The target is a DUF6265 domain-containing protein from Sphingomonadales, with the sequence: MFKHIIAAVSLLTLAGTGAAGTADVPLPNWMAGAWIESDGDAWAEEYWTPARGGLMIGAARTGKGKSLESWEATRIQTDDSGTVSFIASPNGGAPVRFSMVSADRTAIVFANPAHDYPQRIRYWRVGKLLRAEISLADGSMPMRWEYRPMGEPSGVSTPSQKSDDGAPAGG

The starting binder is a nanobody (VHH) of 113 residues: DVQLQASGGGSVQAGGSLRLSCVASQNLDSEWVLGWYRQVPGSQRERVALIKDTTTHYAGSVEGRFTISRDNAKNSIYLQMNNLKPEDSAVYYCRAIYNATYWGQGTQVTVSS

The two are predicted to dock like this:
């Protein structure tokens, strides 16, 4: 999806204080793959490696036609304390860290309440689709994406709006 | 690409009011998250107010004093700032978020005691 996770607000929180994290939670291998959402000439792509060595490496980019609008480098990793985090470097800039706050077999939620927007990132699977949502910590101000595996024909030419109907066009 | 142009900053005495405006280069429909942020030199830029469709969210320090609004016909976002305090002095930036994030240039607000 066309996702910008970082604003000018850098993450100065030494969020490590009081971090939740905990048990050795399996990294979300179900996110691995190459993913795309498109609507007309607008496109969003997201890429994730499978988990290995406590790390998943990712990247995302968004654009319209031939023009790039944004990109980011990402990773999901387990640190030495067992805390799982989502880390993004929008346009290659300073990293922003979101700590995992929940996970199950097909869904994971990361949060950084000190970040300006988003403060919450959620990924989950629906069949072959990967869905993503960003919001404020309380779930308000949501934006959603609905990714399909790259290389599959779009079965639906125009996903609907990015509303609370659960079908995030560009999620 | 969306261009945002913020204006309406200035100097006022404490207790005064200002209205900030932000004009977008294209129509921003109800799916966009729009907002105002502020930054004091040496500090992080902080979220002041957000609006998506008709739902609003305010920082606690401005709730009850500031009102965010939008005018779709004018492609504009506003921040009405009432009962201003010296701690409201900052550079204010508008922001629009959809598939990408866009920032306006800052407009200075200075509140003297």
């Amino acid at each position: 999806m066309f996702k910008h996770i970082i604003a000018a607000v850098s993450l100065l929180t030494l969020a490590g204080t009081g971090a939740a994290g905990t048990a050795d939670v399996p990294l979300p291998n179900w996110m691995a793959g190459a993913w795309i959402e498109s609507d007309g000439d607008a496109w969003a792509e997201e890429y994730w490696t499978p988990a290995r060595g406590g790390l998943m490496i990712g990247a995302a980019r968004t654009g319209k036609g031939k023009s790039l609008e944004s990109w980011e480098a990402t990773r999901i990793q387990t640190d030495d304390s067992g805390t799982v985090s989502f880390i993004a470097s929008p346009n290659g800039g300073a990293p922003v860290r979101f700590s995992m706050v929940s996970a199950d077999r097909t869904a994971i939620v990361f949060a950084n309440p000190a970040h300006d927007y988003p403060q919450r990132i959620r990924y989950w699977r629906v069949g072959k689709l990967l869905r993503a949502e960003i919001s404020l910590a309380d779930g308000s101000m949501p934006m959603r994406w609905e990714y399909r595996p790259m290389g599959e024909p779009s079965g639906v030419s125009t996903p609907s709006q990015k509303s609370d109907d659960g079908a995030p066009a560009g999620g | 690409d969306v261009q945002l142009q913020a204006s309406g900053g200035g100097s006022v005495q404490a207790g005064g009011s200002l209205r900030l405006s932000c004009v977008a280069s294209q129509n921003l429909d109800s799916e966009w998250v729009l907002g105002w942020y502020r930054q004091v030199p040496g500090s992080q830029r902080e979220r002041v107010a957000l609006i998506k469709d008709t739902t609003t969210h305010y920082a606690g320090s401005v709730e009850g004093r500031f009102t965010i609004s939008r005018d779709n016909a004018k492609n504009s976002i506003y921040l009405q700032m009432n009962n201003l305090k010296p701690e409201d002095s900052a550079v204010y930036y508008c922001r629009a978020i959809y598939n990408a994030t866009y920032w306006g240039q800052g407009t200075q607000v200075t509140v003297s005691s």

Residues are numbered sequentially along each chain, not by an antibody scheme. The site combines a hydrophobic patch of strand and loop residues (target Y117, L136, M141 and M143) with the acidic loop residue D116. The binder's three CDR loops cover the patch, while its Y37, R47 and R95 gather around D116. All structures and binding effects described here come from computation, and none has been measured. Each mutant is made from, and compared with, the best design so far, called the template.

## Mutant 1: H57W+Y102H

Binder H57, in CDR2, rests on target L136, and Y102, in CDR3, grazes target E69. The predicted outcome of H57W+Y102H is a large loss of affinity. No reliable binding pose emerges. Tryptophan may be too bulky beside L136, but the two changes cannot be separated.

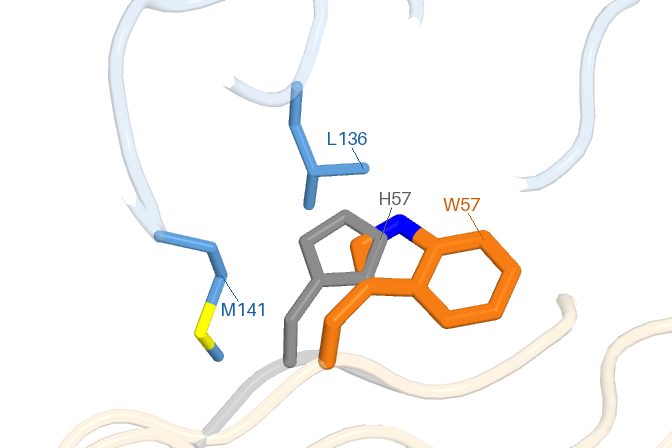
H57W near target L136 and M141, with the old side chain gray, the new one orange and target residues blue. Only one of the repeated predictions is pictured each time, with dashes for its possible hydrogen bonds; the text goes by what most predictions agree on, which may be fewer bonds.

## Mutant 2: I97R+T101V

In CDR3, I97 packs against target Y117 and M143, while T101 lightly brushes target H4 and I6. With I97R+T101V, the nanobody is predicted to bind far worse. It cannot be placed with confidence. A charge on the hydrophobic patch is a plausible cause, although T101V may contribute.

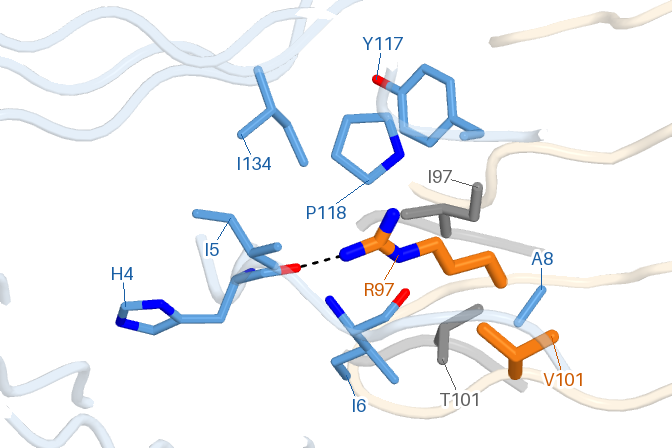
I97R+T101V, with target residues including H4, I6, Y117 and I134.

## Mutant 3: I97F

I97F alone replaces the branched side chain lying on target Y117 and M143 with an aromatic ring. Modelled binding is worse than that of the template, and the pose is uncertain. Both residues are hydrophobic, so the difficulty in this template probably lies in size or shape.

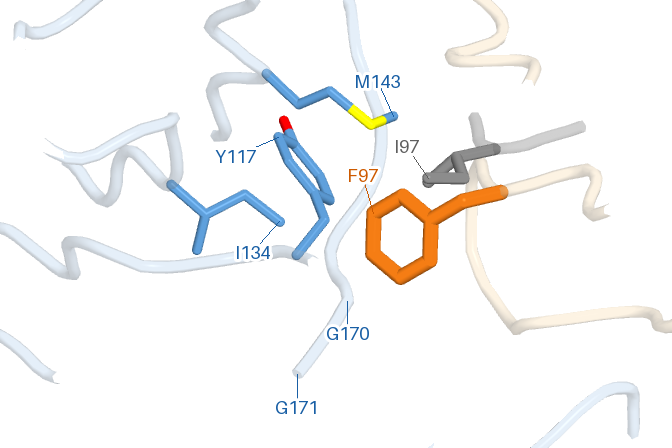
I97F, with target residues including Y117, I134 and M143.

## Mutant 4: I97F+Y98F

The same change is now paired with removal of the hydroxyl from binder Y98, which has only marginal contact with target F2 and M143. With I97F+Y98F, affinity is expected to decrease sharply. There is no dependable structure to interpret, but Y98F evidently does not rescue the phenylalanine beside it.

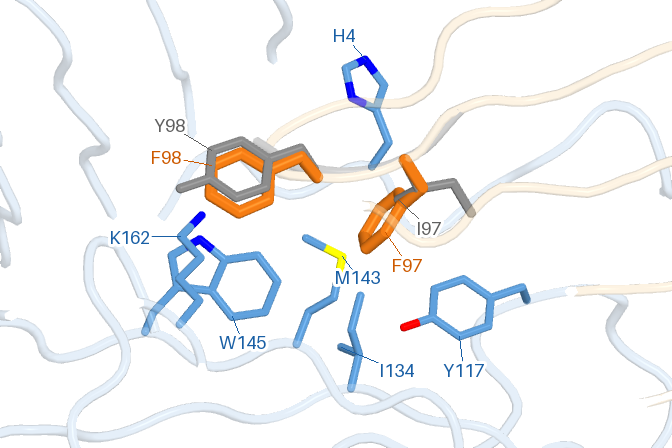
I97F+Y98F laid onto the template's pose, with target residues including Y117, I134, M143 and W145.

## Mutant 5: T55H+Y98I

T55, in CDR2, sits against target M141, and binder Y98 skims target F2 and M143. If tested, T55H+Y98I is expected to come out behind the template. Its placement is unresolved, so contacts cannot show which change is responsible.

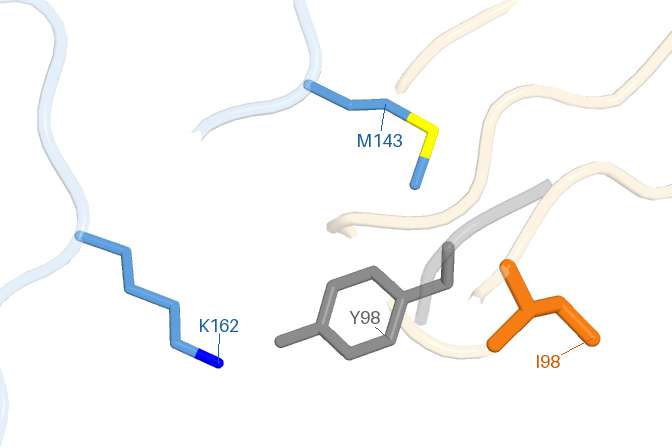
Y98I, with target M143 and K162.

## Mutant 6: I51L+H57N

Both changes lie in CDR2, where I51 scarcely reaches target M141 and H57 rests on target L136. The predicted outcome is a gain of affinity, and I51L+H57N becomes the template. L51 remains marginal to M141, and N57 still lies against L136, so these contacts do not explain the gain. The loop may settle more comfortably, but neither change can be credited alone.

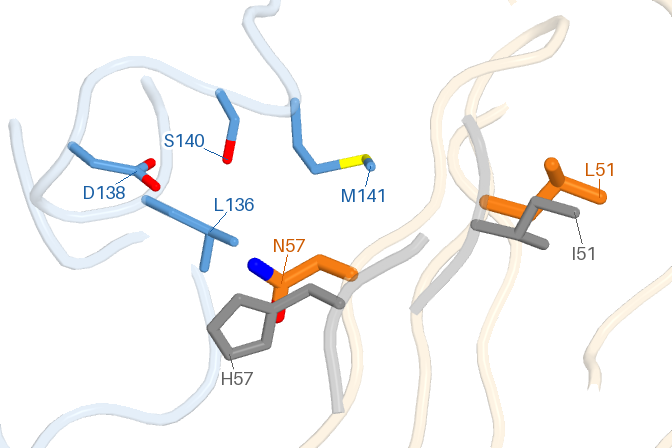
I51L+H57N, with target L136, D138, S140 and M141.

## Mutant 7: I97F

In the new template, binder I97 leans on target Y117. With I97F, the nanobody ends up binding far worse in the prediction. Once again no trustworthy pose is found, which suggests that the altered CDR2 does nothing to accommodate a ring in CDR3.

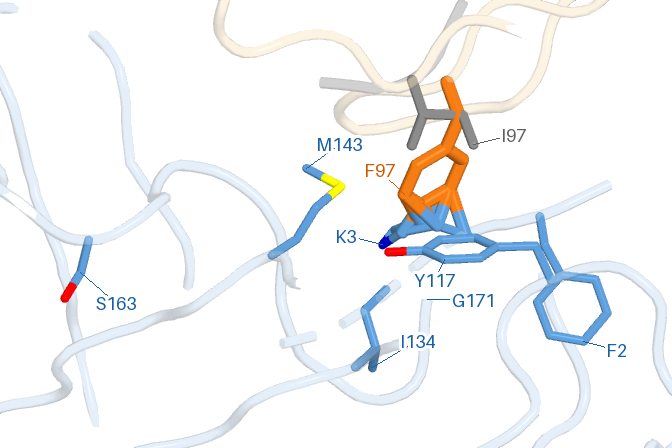
I97F, with target residues including F2, Y117, I134 and M143.

## Mutant 8: R95Q

R95, at the start of CDR3, forms a salt bridge with target D116. Computed binding after R95Q is worse than that of the template. Q95 makes no persistent contact with the target. Glutamine is shorter than arginine and neutral, so the loss probably reflects the missing reach and charge.

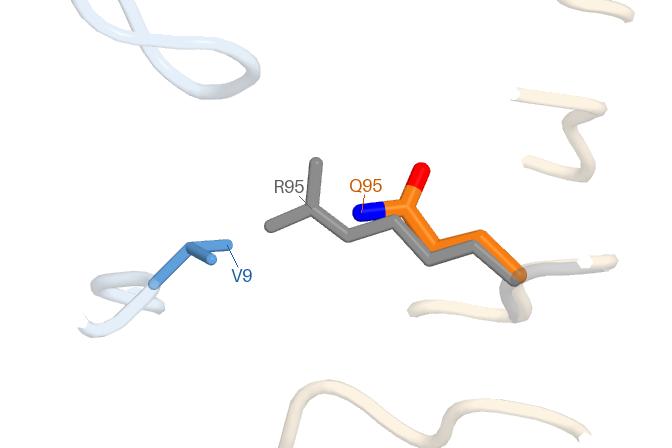
R95Q, with the old binder laid onto the new pose and target V9 drawn.

## Mutant 9: L50W

L50, in CDR2, nestles against target L136 and M141. With L50W, predicted affinity falls steeply, and the complex has no well-defined arrangement. Leucine probably fits these two nonpolar side chains closely, leaving too little room for a rigid indole.

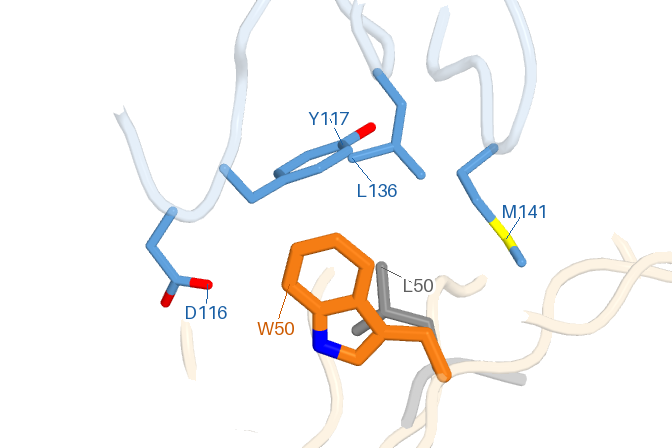
L50W, with target D116, Y117, L136 and M141.

## Mutant 10: N99R

In the current template, CDR3 residue N99 hydrogen-bonds to target E69 and, through its own backbone, to target T62 and S70. N99R is predicted to come out far ahead of the template, and it is carried forward with I51L+H57N.

The pose shifts. R99 forms a salt bridge with target E37, lies against T62 and W145, and hydrogen-bonds to the backbone of R144. Arginine seems to suit these strands because its long side chain offers packing surface while its charged tip reaches polar partners. Binder D1 also comes close to target E69, but any repulsion between these acids is apparently outweighed.

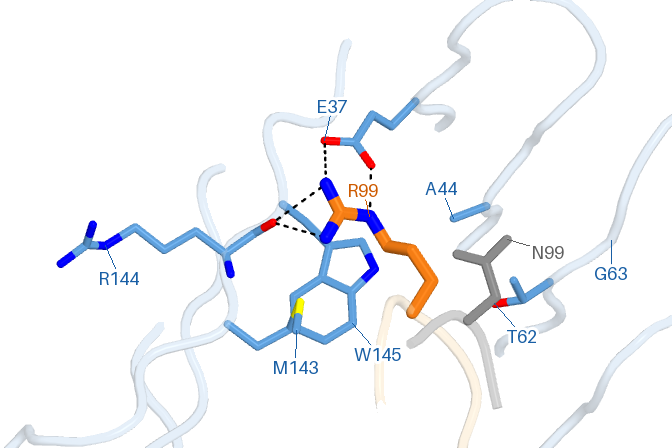
N99R, with target residues including E37, T62, R144 and W145.

## Mutant 11: T55S+I97F

Binder T55 contacts target M141, and I97 contacts target Y117. The predicted outcome of T55S+I97F is essentially no change in affinity, and the template is retained. S55 keeps only a slight contact with M141, whereas F97 packs against target Y117, I134 and M143. The pose adopted with R99 may make room for a ring that earlier templates tolerate poorly, although the wider contact brings no net benefit.

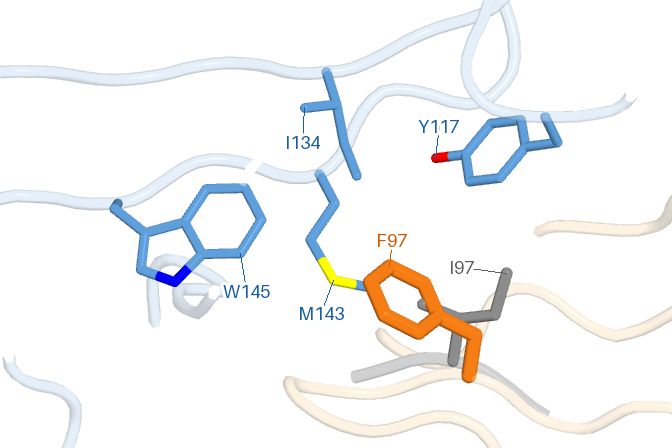
I97F, with target Y117, I134, M143 and W145.

## Mutant 12: K52I

K52, in CDR2, lies along target M141 and P142. With K52I, the nanobody is modelled as binding far worse, and no convincing pose remains. Lysine's flexible methylene chain may follow this target loop in a way that the shorter, branched isoleucine cannot, despite being more hydrophobic.

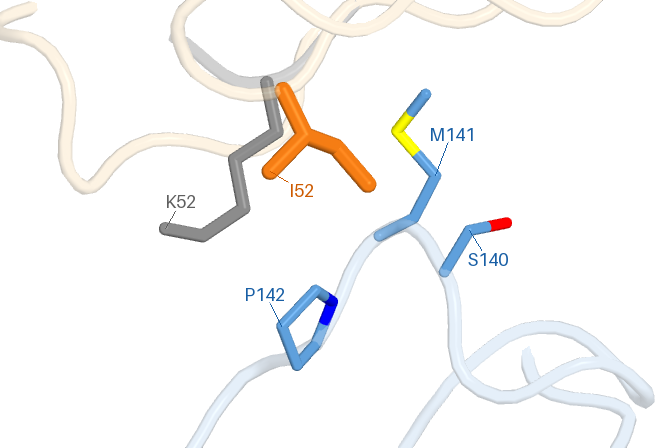
K52I laid onto the template's pose, with target S140, M141 and P142.

## Mutant 13: E31L+T55F

E31, in CDR1, just reaches target M143, and binder T55 rests on target M141. Predicted binding after E31L+T55F is worse than that of the template. L31 has no lasting contact, F55 only grazes M141, and binder V33 loses its packing against target Y117. The added hydrophobic surface appears to go unused and may disturb neighboring contacts, though either change could be responsible.

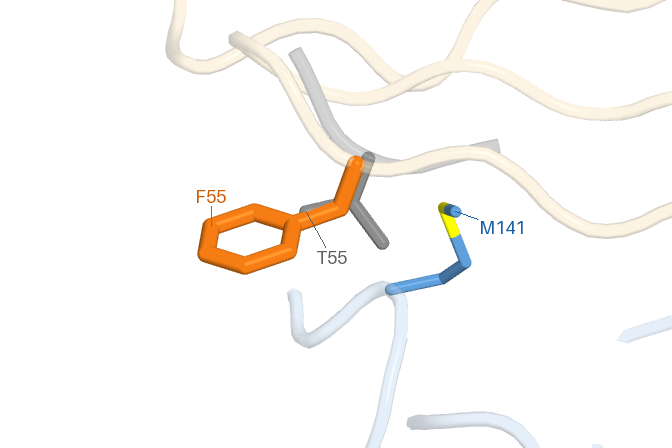
T55F, with target M141.

## Mutant 14: T55S

T55S alone removes a methyl group from the binder side chain resting on target M141. Affinity is expected to stay about where it is, and the template keeps T55. Serine makes only glancing contact with M141, so the threonine's packing probably contributes little. Comparison with mutant 11 also implies that I97F is roughly neutral in that setting.

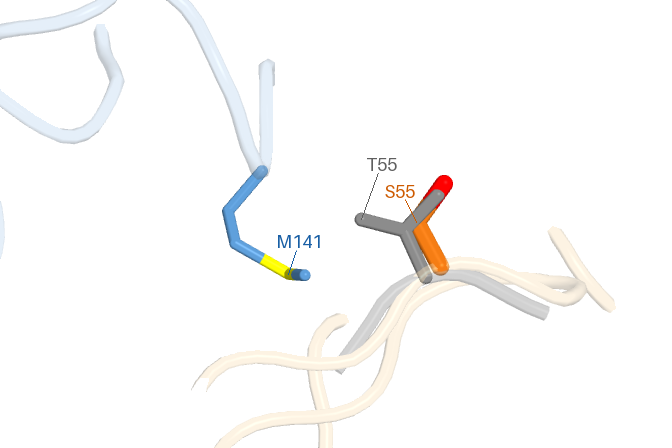
T55S, with target M141.

## Mutant 15: S30K

S30, in CDR1, has no stable contact with the target. If tested, S30K is expected to come out level with the template, and it is not carried forward. Although the pose shifts, K30 finds no steady partner either, probably because this position lies outside the interface.

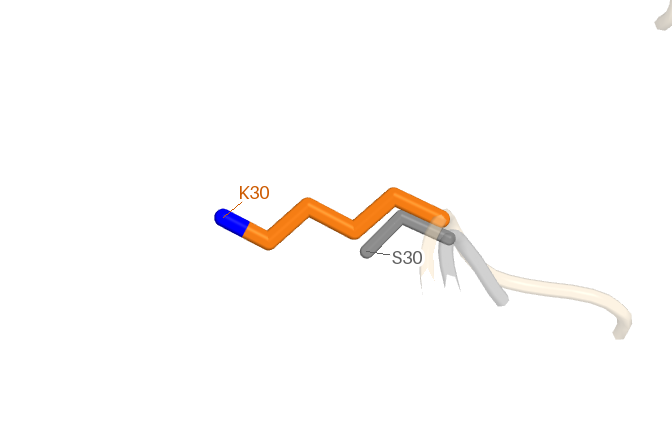
S30K, with no target residue close enough to be drawn.

## Mutant 16: V33F

V33, in CDR1, fits among target Y117, M141 and M143. The predicted outcome of V33F is a large loss of affinity. The mutant cannot be positioned reliably. Valine occupies the middle of the hydrophobic patch, where a phenyl ring would plausibly hold the two surfaces apart.

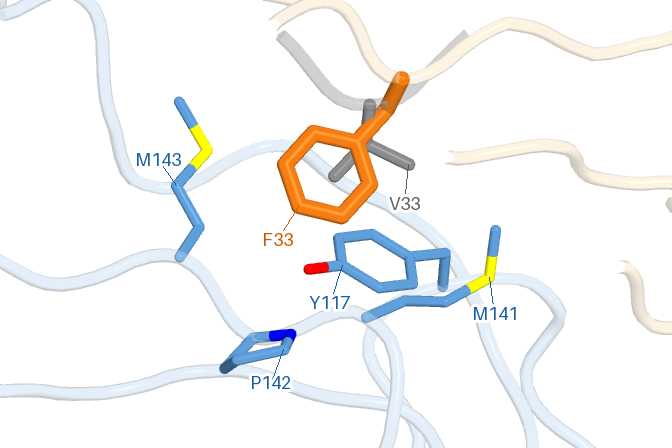
V33F, with target Y117, M141, P142 and M143.

## Mutant 17: Y98K+R99E

Binder Y98 brushes target M143, while R99 pairs with target E37 and contacts T62, R144 and W145. With Y98K+R99E, the nanobody is predicted to bind far worse. K98 packs against M143, but E99 only skirts target T62, S70 and W145, and both the salt bridge and the hydrogen bond to R144 are gone. Charge reversal near E37 is the likeliest explanation, although a contribution from Y98K cannot be excluded.

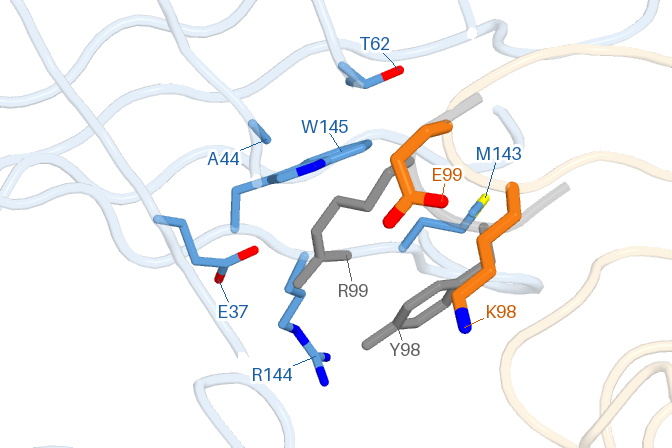
Y98K+R99E, with target residues including E37, T62, M143, R144 and W145.

## The final design

The best design overall is I51L+H57N+N99R, which has a confidently modelled interface and is predicted to bind far better than the starting nanobody. Its sequence is: DVQLQASGGGSVQAGGSLRLSCVASQNLDSEWVLGWYRQVPGSQRERVALLKDTTTNYAGSVEGRFTISRDNAKNSIYLQMNNLKPEDSAVYYCRAIYRATYWGQGTQVTVSS

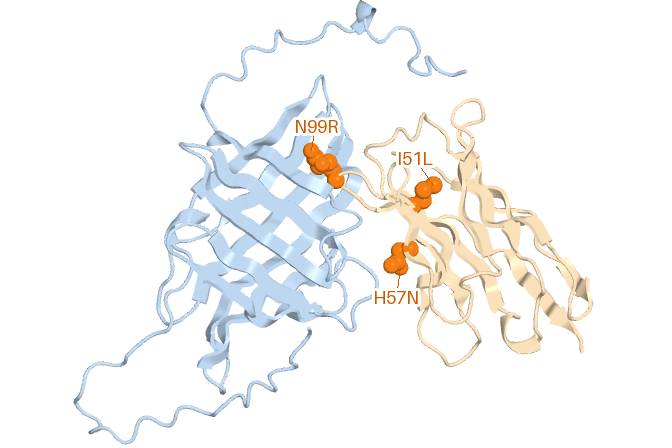
The final complex, with the target pale blue, the binder pale orange and the side chains that differ from the start shown as orange spheres.

## What the target wants from a binder

The predictions favor modestly sized aliphatic side chains over the patch formed by target Y117, L136, M141 and M143. Binder V33, L50 and I97 supply these, and the long, flexible K52 covers target M141 and P142. In CDR2, L51 and N57 are favored as a pair.

Around this patch, the predictions favor arginine. The clearest case is binder R99, which reaches target E37 while packing against T62 and W145. R95 is preferred to glutamine, although in the final pose it hydrogen-bonds to the backbone of target Y117 in place of its earlier salt bridge. Framework Y37 and R47 contact target D116, and binder Y102 hydrogen-bonds to target E69, but their individual contributions are untested.

The predictions argue against large aromatics at binder positions 33 and 50, and against isoleucine at 52. Paired changes also cast doubt on bulky residues at 55 and 57, arginine at 97 and an acid at 99. Phenylalanine at 97 is at best neutral and depends on the template, while S30K and T55S are tolerated without gain. Overall, the predictions favor a close fit on the hydrophobic patch and complementary charge at its edge over added hydrophobic bulk.